# Mutating a minibinder against the dihydroxyacetone kinase operon regulator

## The starting design and how it sits

We begin with a 93-residue helical minibinder. Its target is a sequence, possibly a single domain, from the PTS-dependent dihydroxyacetone kinase operon regulator, a sigma-54 dependent transcriptional regulator of Enterobacteriaceae.

Target: MACPVEQTTAADLPLTLAIAREVGNLLLTDSLLAETNRHLNQLNALLESMDDGVISWDEQGNLQFINAQAARVLRLDATASQGRAITELLTLPAVLQQAIKQAHPLKHVEATFESQHQFIDAVITLKPIIETQGTSFICCSILWNRCGS

Starting binder: SEERRRERRGGLTPEERRELERIERRLDLAIDFLELLIERKRAQAEQEEGKEEEKEKGANEELLNLLKALAAELKENKRKFLKLMPEYPEVQQ

Predicted structure:
Amino acid sequence: MACPVEQTTAADLPLTLAIAREVGNLLLTDSLLAETNRHLNQLNALLESMDDGVISWDEQGNLQFINAQAARVLRLDATASQGRAITELLTLPAVLQQAIKQAHPLKHVEATFESQHQFIDAVITLKPIIETQGTSFICCSILWNRCGS
Amino acid sequence: SEERRRERRGGLTPEERRELERIERRLDLAIDFLELLIERKRAQAEQEEGKEEEKEKGANEELLNLLKALAAELKENKRKFLKLMPEYPEVQQ
């Protein structure tokens, strides 16, 4: 089935109506997208309620996700930091820099970050995500500056 | 060629296909992230087994169950998305 000619009029308008004119396959896709977004929102809510700091960046080194705990500890504005290079936002500890270069995971490794002229001790876990476009990363910390504990 | 025809299979435009592929990558990231969190929280629960307060123990168990449920739902969503893109011969059956 060919993509419908959405009202190619007014490219400034949302495409919501054009999508709704599609046949059942697009309706199934929309329902699946809504369900998926609901689950992702549930994940985000859980991340915001947890004590763990979480941060991820894409294959280009730009911030992809940061939860409230990590943003608070690292003294970053989560909204203003979106899409910015992680190396502009933080001084990464050497062990993390080496692991990134090698696309090598870290599990339960003690490390010290520097942000806003402060040193922040953490026990970090790094997971590289290897894709066809390159490697992105998730970094998670159990003791991500819980008042020094 | 045949590859070009298969790219249009299912009534998806190239733009729609790229959008779905982006969503699949988001799902992969979220699933990997949830599995990492599940492993860490399970290890935490084992370390706290003997001395934790009952309230804290119940909250950790509830969180672990929620993480597992979300991971299962996202994996199911990924399977459904892969069925919409028949160019993925590695889809589990």
């Amino acid at each position: 089935m060919a993509c419908p000619v959405e009202q190619t009029t007014a490219a400034d308008l949302p495409l919501t109506l054009a999508i709704a004119r599609e046949v059942g396959n697009l309706l199934l896709t929309d329902s699946l997208l809504a369900e998926t977004n609901r689950h992702l929102n549930q994940l985000n809510a859980l991340l915001e309620s947890m004590d763990d700091g979480v941060i991820s960046w894409d294959e280009q080194g730009n911030l992809q996700f940061i939860n409230a705990q990590a943003a608070r500890v690292l003294r970053l504005d989560a909204t203003a930091s979106q899409g910015r290079a992680i190396t502009e936002l933080l001084t990464l500890p050497a062990v993390l820099q080496q692991a990134i270069k090698q696309a090598h995971p870290l599990k339960h490794v003690e490390a010290t970050f520097e942000s806003q002229h402060q040193f922040i001790d953490a026990v970090i876990t790094l997971k590289p995500i290897i894709e066809t476009q390159g490697t992105s990363f998730i970094c998670c910390s159990i003791l991500w500056n819980r008042c020094g504990s | 060629s045949e590859e070009r025809r298969r790219e249009r299979r299912g009534g998806l435009t190239p733009e729609e296909r790229r959008e779905l592929e982006r969503i699949e990558r988001r799902l992969d990231l979220a699933i990997d992230f949830l599995e990492l969190l599940i492993e860490r929280k399970r290890a935490q629960a084992e370390q706290e087994e003997g001395k934790e307060e009952e309230k804290e123990k119940g909250a950790n168990e509830e969180l672990l169950n929620l993480l597992k449920a979300l991971a299962a739902e996202l994996k199911e969503n990924k399977r459904k998305f892969l069925k919409l893109m028949p160019e993925y011969p590695e889809v589990q059956q």

All structures here are computed, and each effect comes from a model's assessment of the interface, with nothing measured.

The binder uses its second and third helices. Helix 2 begins against a helical stretch of the target, with binder I23, R26 and L27 resting on target L33, L40 and T36, respectively. It continues across the target's strands, where binder F33 and L36 meet a largely hydrophobic surface that includes V54, I138 and C140. Further along, binder R40 hydrogen bonds to target T125, and binder K41 forms a salt bridge with target D52. Helix 3 follows the target's helical surface from L46 back to L32.

Each step mutates the baseline, meaning the best design so far, and is compared with it.

## Step 1: L74N

On this prediction, L74N would make binding weaker. Binder L74, in helix 3, packs against target H39. With asparagine there, the model finds no reliable pose, so we have no new contacts to inspect. Asparagine is close to leucine in size but polar, which suggests that this spot needs a nonpolar surface against the histidine ring.

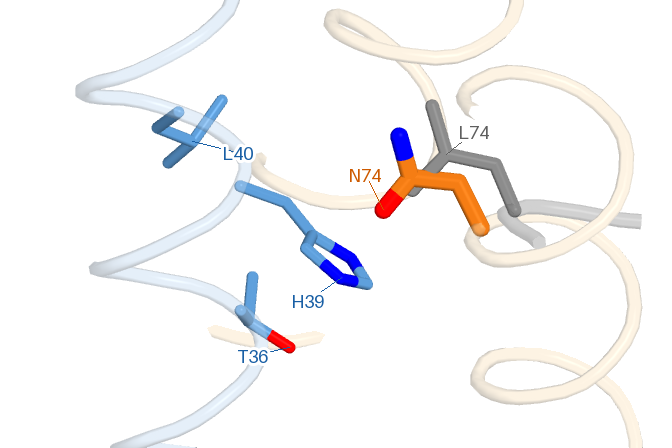
L74N near target T36, H39 and L40, with the old side chain in gray, the new one in orange and target residues in blue. Only one of the repeated predictions is pictured each time, with dashes for its possible hydrogen bonds; the description keeps to bonds found in a majority of the models.

## Step 2: N77M

If we introduce N77M, the prediction is much looser binding. Binder N77, about a turn along helix 3, rests on target L32 and T36 and hydrogen bonds to H39. The mutant cannot be placed with confidence. Methionine is longer and lacks the amide, so lost hydrogen bonding and crowding are both plausible causes.

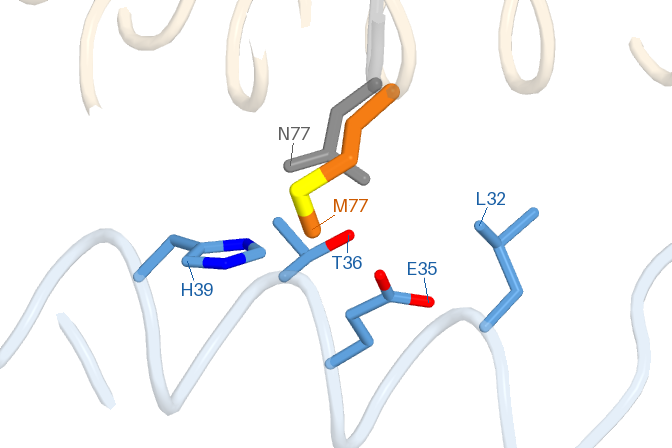
N77M beside target L32, E35, T36 and H39.

## Step 3: L70F

The binder with L70F is predicted to be a much weaker hit than the baseline. Binder L70 sits in helix 3 against target H39, Q42 and L43, and phenylalanine leaves the pose uncertain. Both side chains are hydrophobic, so the likely problem is shape: a broad, rigid ring may not fit where leucine does.

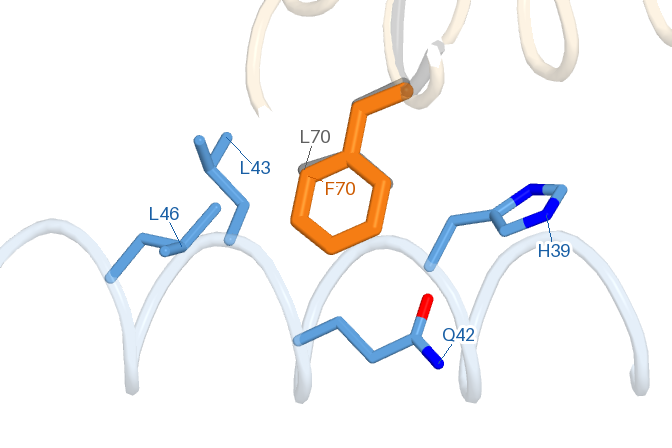
L70F among target H39, Q42, L43 and L46.

## Step 4: G11Q and R26H

Together, G11Q and R26H would weaken binding, on this prediction. Binder G11 lies in a loop without lasting target contact, while R26 in helix 2 leans on target L40. No dependable pose emerges. Histidine may lack the reach of arginine's long aliphatic stem, or glutamine may disturb the loop; the paired change cannot separate these possibilities.

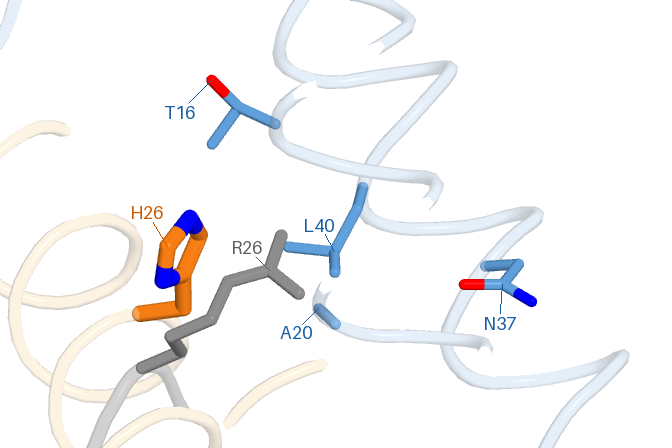
R26H with target T16, A20, N37 and L40.

## Step 5: L70E

With L70E, we expect to see looser binding. The leucine that lies against target H39, Q42 and L43 becomes a charged residue, and the model again fails to settle on a pose. Burying a carboxylate near target L43 would probably cost hydration with little in return. Alongside step 3, this suggests that both shape and hydrophobicity matter here.

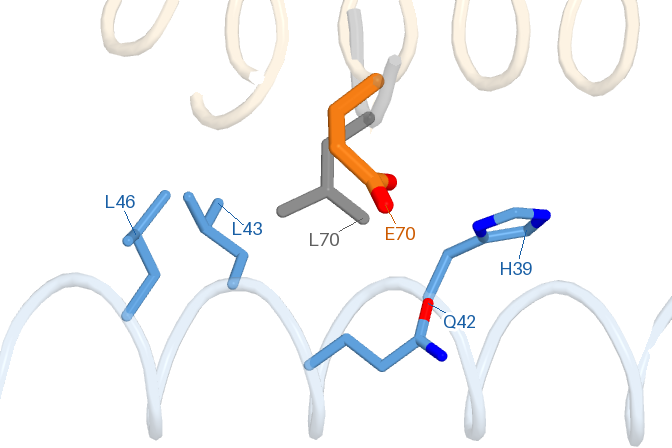
L70E among target H39, Q42, L43 and L46.

## Step 6: G11W

The G11W binder comes out in the model as a hit comparable to the baseline. Neither residue makes steady contact with the target from this loop. The pose shifts, and binder R40 exchanges its packing on target T125 for a salt bridge with D52, without net benefit. Tolerance of tryptophan hints that R26H was the trouble in step 4, although glutamine alone remains untested. We keep the starting design.

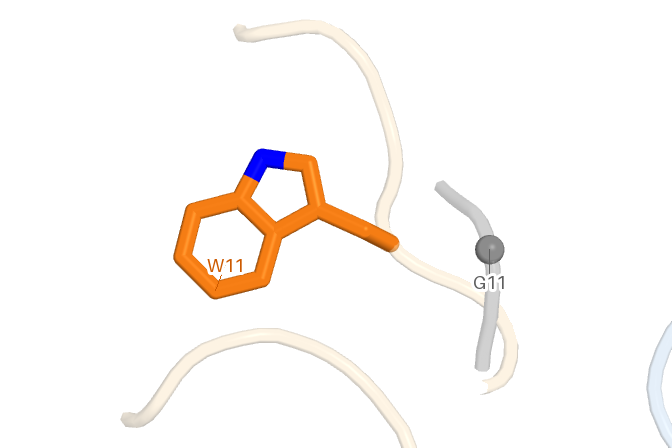
G11W, with the old binder laid onto the new pose and no target residue close enough to draw.

## Step 7: A30M

A30M is predicted to make binding weaker. Binder A30, in helix 2, only grazes target L40 and L43, and the methionine variant has no trustworthy pose. Light contact need not mean spare room: alanine may be what lets the helices approach closely.

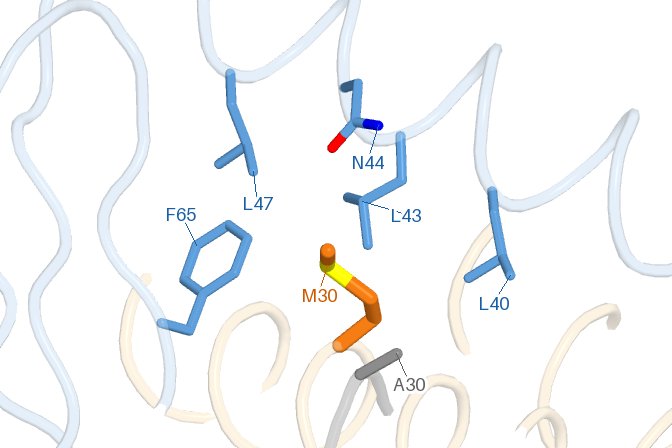
A30M facing target L40, L43, N44, L47 and F65.

## Step 8: D32E

If we introduce D32E, the model gives tighter binding. Binder D32, in helix 2, packs on I129 in a target strand. Glutamate keeps that contact and, being one methylene longer, forms a salt bridge with target K127. It also suits a helix better than aspartate, so either property could help. Binder R40 makes the same exchange as in step 6, where it brought no gain. D32E enters the baseline.

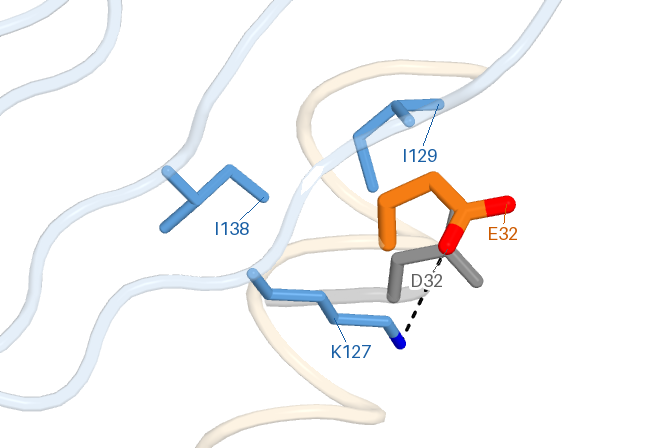
D32E beside target K127, I129 and I138.

## Step 9: D28K

The binder with D28K is a stronger predicted hit than the baseline. Binder D28, a turn earlier in helix 2, has no consistent target contact, whereas lysine brushes target I129, I130 and E131. Such light contacts explain little, but replacing a negative charge with a positive one near E131 could be favorable. We carry D28K forward.

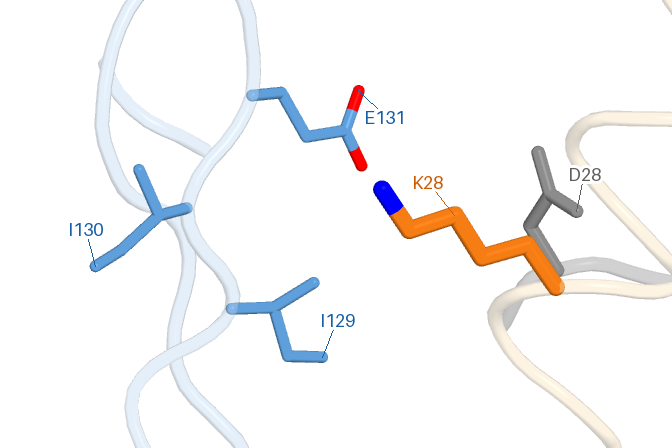
D28K near target I129, I130 and E131.

## Step 10: N77Y

On this prediction, N77Y would make binding far weaker. In the current baseline, binder N77 packs on target T36 and hydrogen bonds to H39; with tyrosine, no convincing pose is found. Tyrosine can hydrogen bond too, but its hydroxyl lies much farther from the backbone. Together with methionine's result, this points to a need for a compact polar group.

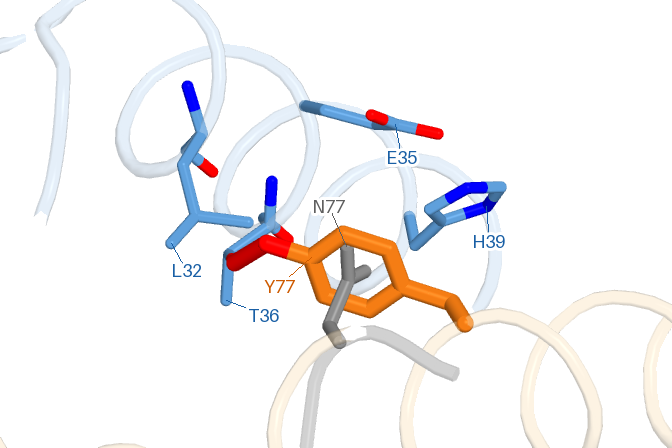
N77Y beside target L32, E35, T36 and H39.

## Step 11: E32R and L36R

Introducing E32R with L36R gives much looser predicted binding. Binder E32 pairs with target K127 and touches I129, while binder L36 lies on target T125, I138 and C140. The double mutant has no reliable placement. One arginine would put a positive charge near K127, and the other would put one on a largely nonpolar strand surface. Either or both could be responsible.

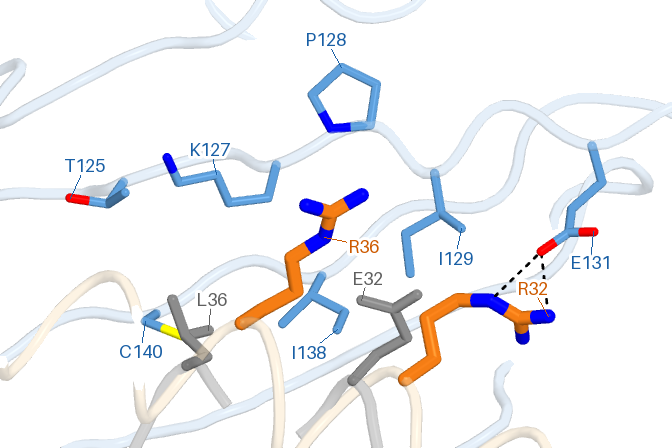
E32R and L36R with target T125, K127, P128, I129, E131, I138 and C140.

## Step 12: E32I

The E32I binder is modelled as a weaker hit than the baseline. Isoleucine gives up glutamate's salt bridge and packs on target K127, I129 and I138. Elsewhere, binder R8 gains a salt bridge with target E22, but binder E35 loses one with K127, and binder R40 loses its hydrogen bond to the backbone of target C140. The bulky, beta-branched side chain may be unsettling how helix 2 lies on the strands.

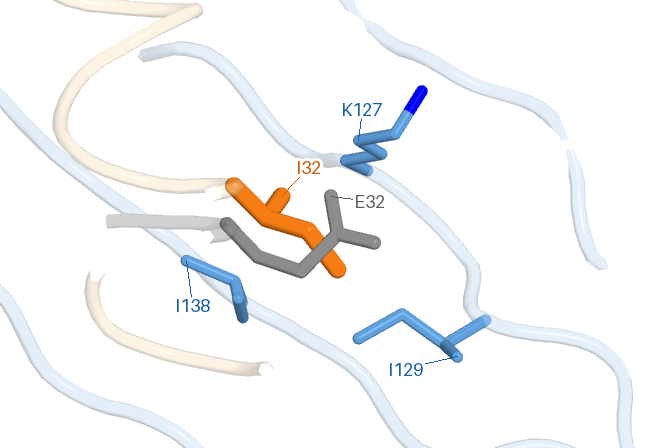
E32I beside target K127, I129 and I138.

## Step 13: E32G

E32G would make binding stronger, according to the model. Glycine also gives up the salt bridge, and it makes only faint contact with target K127, I129 and I138. Meanwhile, binder K28 now packs on I129.

The salt bridge from position 32 is therefore dispensable. One reading of the series is that space is tight: flexible glutamate fits better than short aspartate or branched isoleucine, while having no side chain lets the helix settle best. E32G joins the baseline.

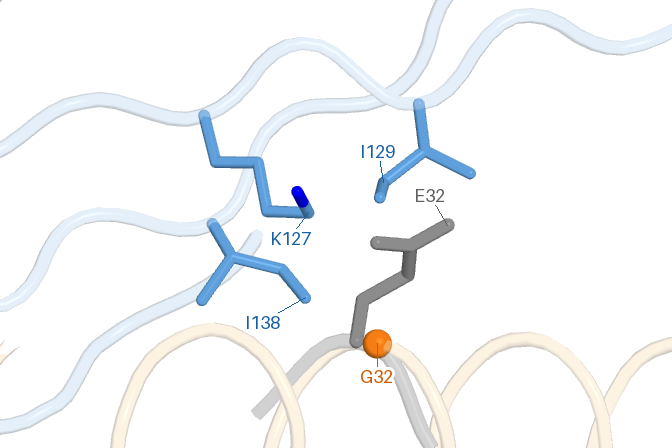
E32G beside target K127, I129 and I138.

## Step 14: E7A and A43Y

If we introduce E7A and A43Y together, we see tighter predicted binding. Position 7, in binder helix 1, has no steady target contact before or after. Position 43, in helix 2, packs on target H108 as either alanine or tyrosine. The aromatic ring offers the histidine a broader surface, which is a plausible explanation, but neither mutation is tested alone. Both are carried forward.

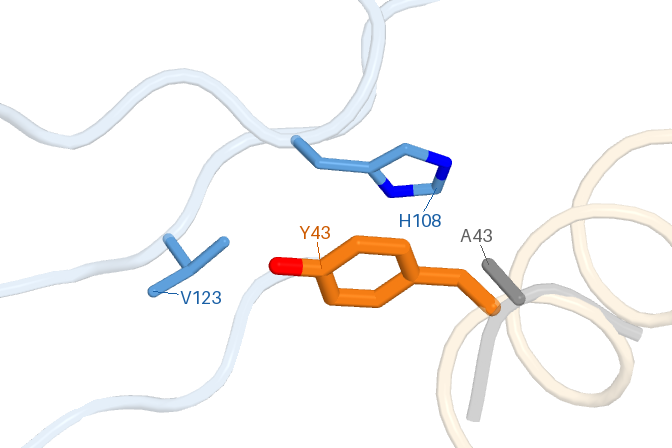
A43Y next to target H108 and V123.

## Step 15: E73D

The binder with E73D is predicted to be a hit on a par with the baseline. Binder E73, in helix 3, packs on target H39 and lies near the like charge of target E35. The shorter aspartate keeps the packing and avoids that close approach. The apparent repulsion seems to cost little, and the baseline stays.

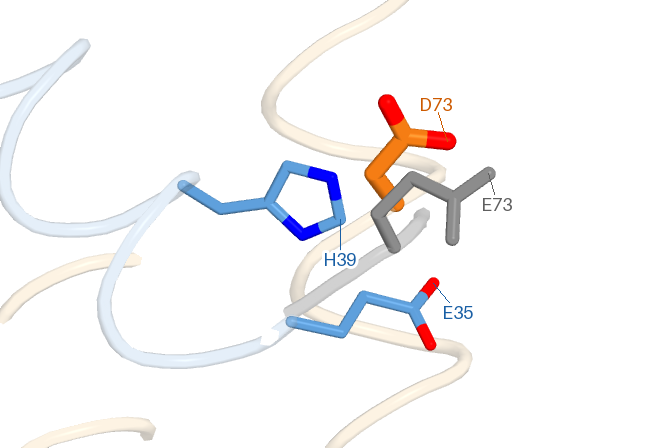
E73D near target E35 and H39.

## Step 16: E73A

On this prediction, E73A would leave binding about the same. Alanine removes the charge near target E35 entirely and still touches H39. With three residues performing alike, this position appears to depend little on charge or length. We retain E73.

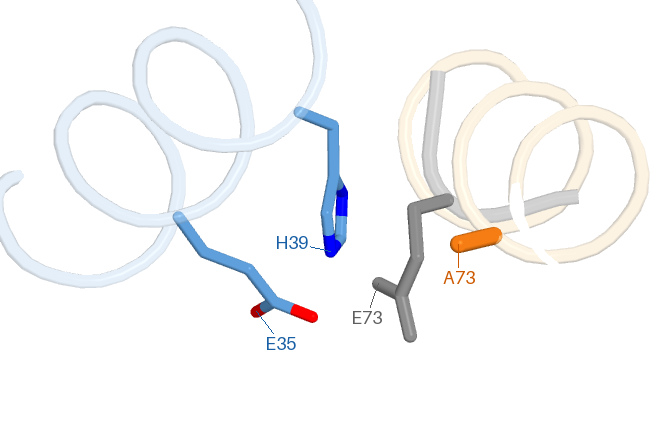
E73A near target E35 and H39.

## Step 17: L70M

With L70M, the modelled result is looser binding. Methionine keeps leucine's contacts with target Q42 and L43 but loses H39. The neighbors change too: binder L74 loses target L40, and binder N77 trades its packing on target T36 and its hydrogen bond to H39 for a hydrogen bond to T36. Leucine's compact, branched shape seems to seat helix 3 in a way that none of its three replacements matches.

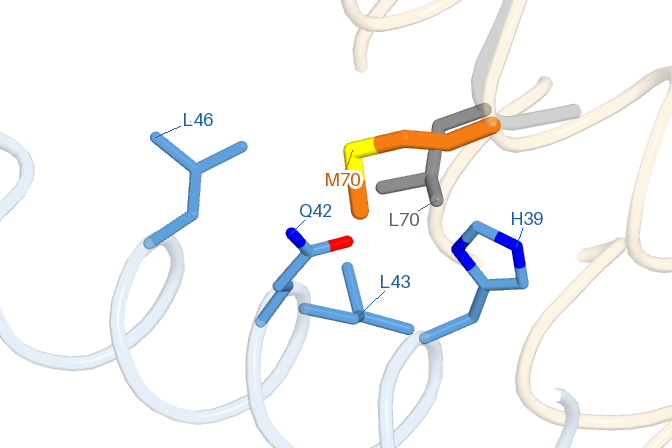
L70M among target H39, Q42, L43 and L46.

## Step 18: F33L

The F33L binder is expected to be a hit comparable to the baseline. Binder F33 reaches from helix 2 to target L47, V54, S56, F65 and I138. Leucine retains only V54 and I138, which suggests that covering this part of the hydrophobic patch is enough. With no gain, F33 stays.

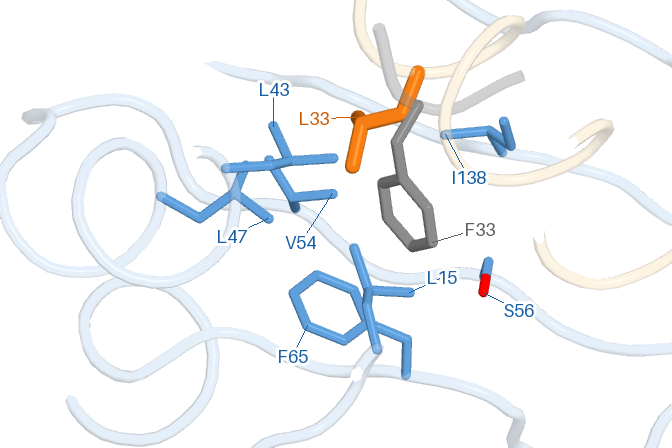
F33L among target L15, L43, L47, V54, S56, F65 and I138.

## The best design and what the target wants

The best design is the one from step 14, carrying E7A, D28K, D32G and A43Y relative to the start. It is predicted to bind far better than the starting design, and its interface is modelled with confidence.

Final binder: SEERRRARRGGLTPEERRELERIERRLKLAIGFLELLIERKRYQAEQEEGKEEEKEKGANEELLNLLKALAAELKENKRKFLKLMPEYPEVQQ

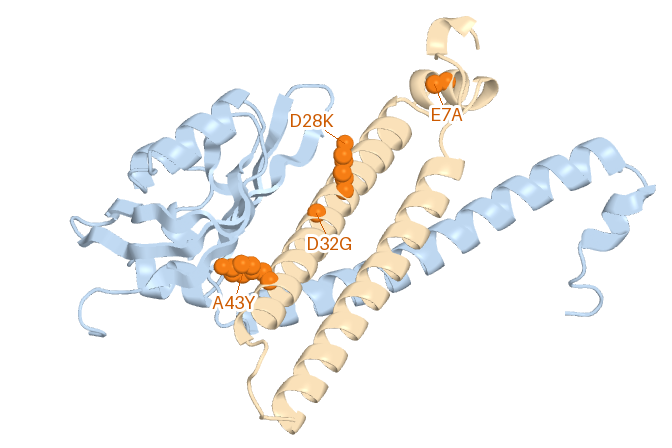
The final complex, with the target in pale blue, the binder in pale orange and side chains that differ from the start as orange spheres.

Against the target's helical surface, the predictions favor a precise fit around H39. Binder positions 70 and 74 do best with leucine, and position 77 with a compact, hydrogen-bonding asparagine. Avoid aromatic, charged or unbranched replacements at 70, a polar amide at 74 and larger side chains at 77. Position 73 is permissive. On helix 2, the predictions support keeping position 30 small and, less certainly, keeping R26 against target L40.

Across the target's strands, they favor hydrophobic side chains at binder positions 33 and 36. Phenylalanine and leucine both serve at 33, while the case for L36 rests on its contacts and one paired mutation. Glycine is preferred at 32, alongside K28, which in the final model packs on target I129 and hydrogen bonds to the backbone of I130. Binder E35 supplies the salt bridge to target K127, and Y43 lies on target H108, though its benefit is shown only together with E7A. Avoid isoleucine at 32 and the arginine pair at 32 and 36. Overall, the predictions favor side chains that fit the available space, and extra bulk or extra contacts are no guarantee of improvement.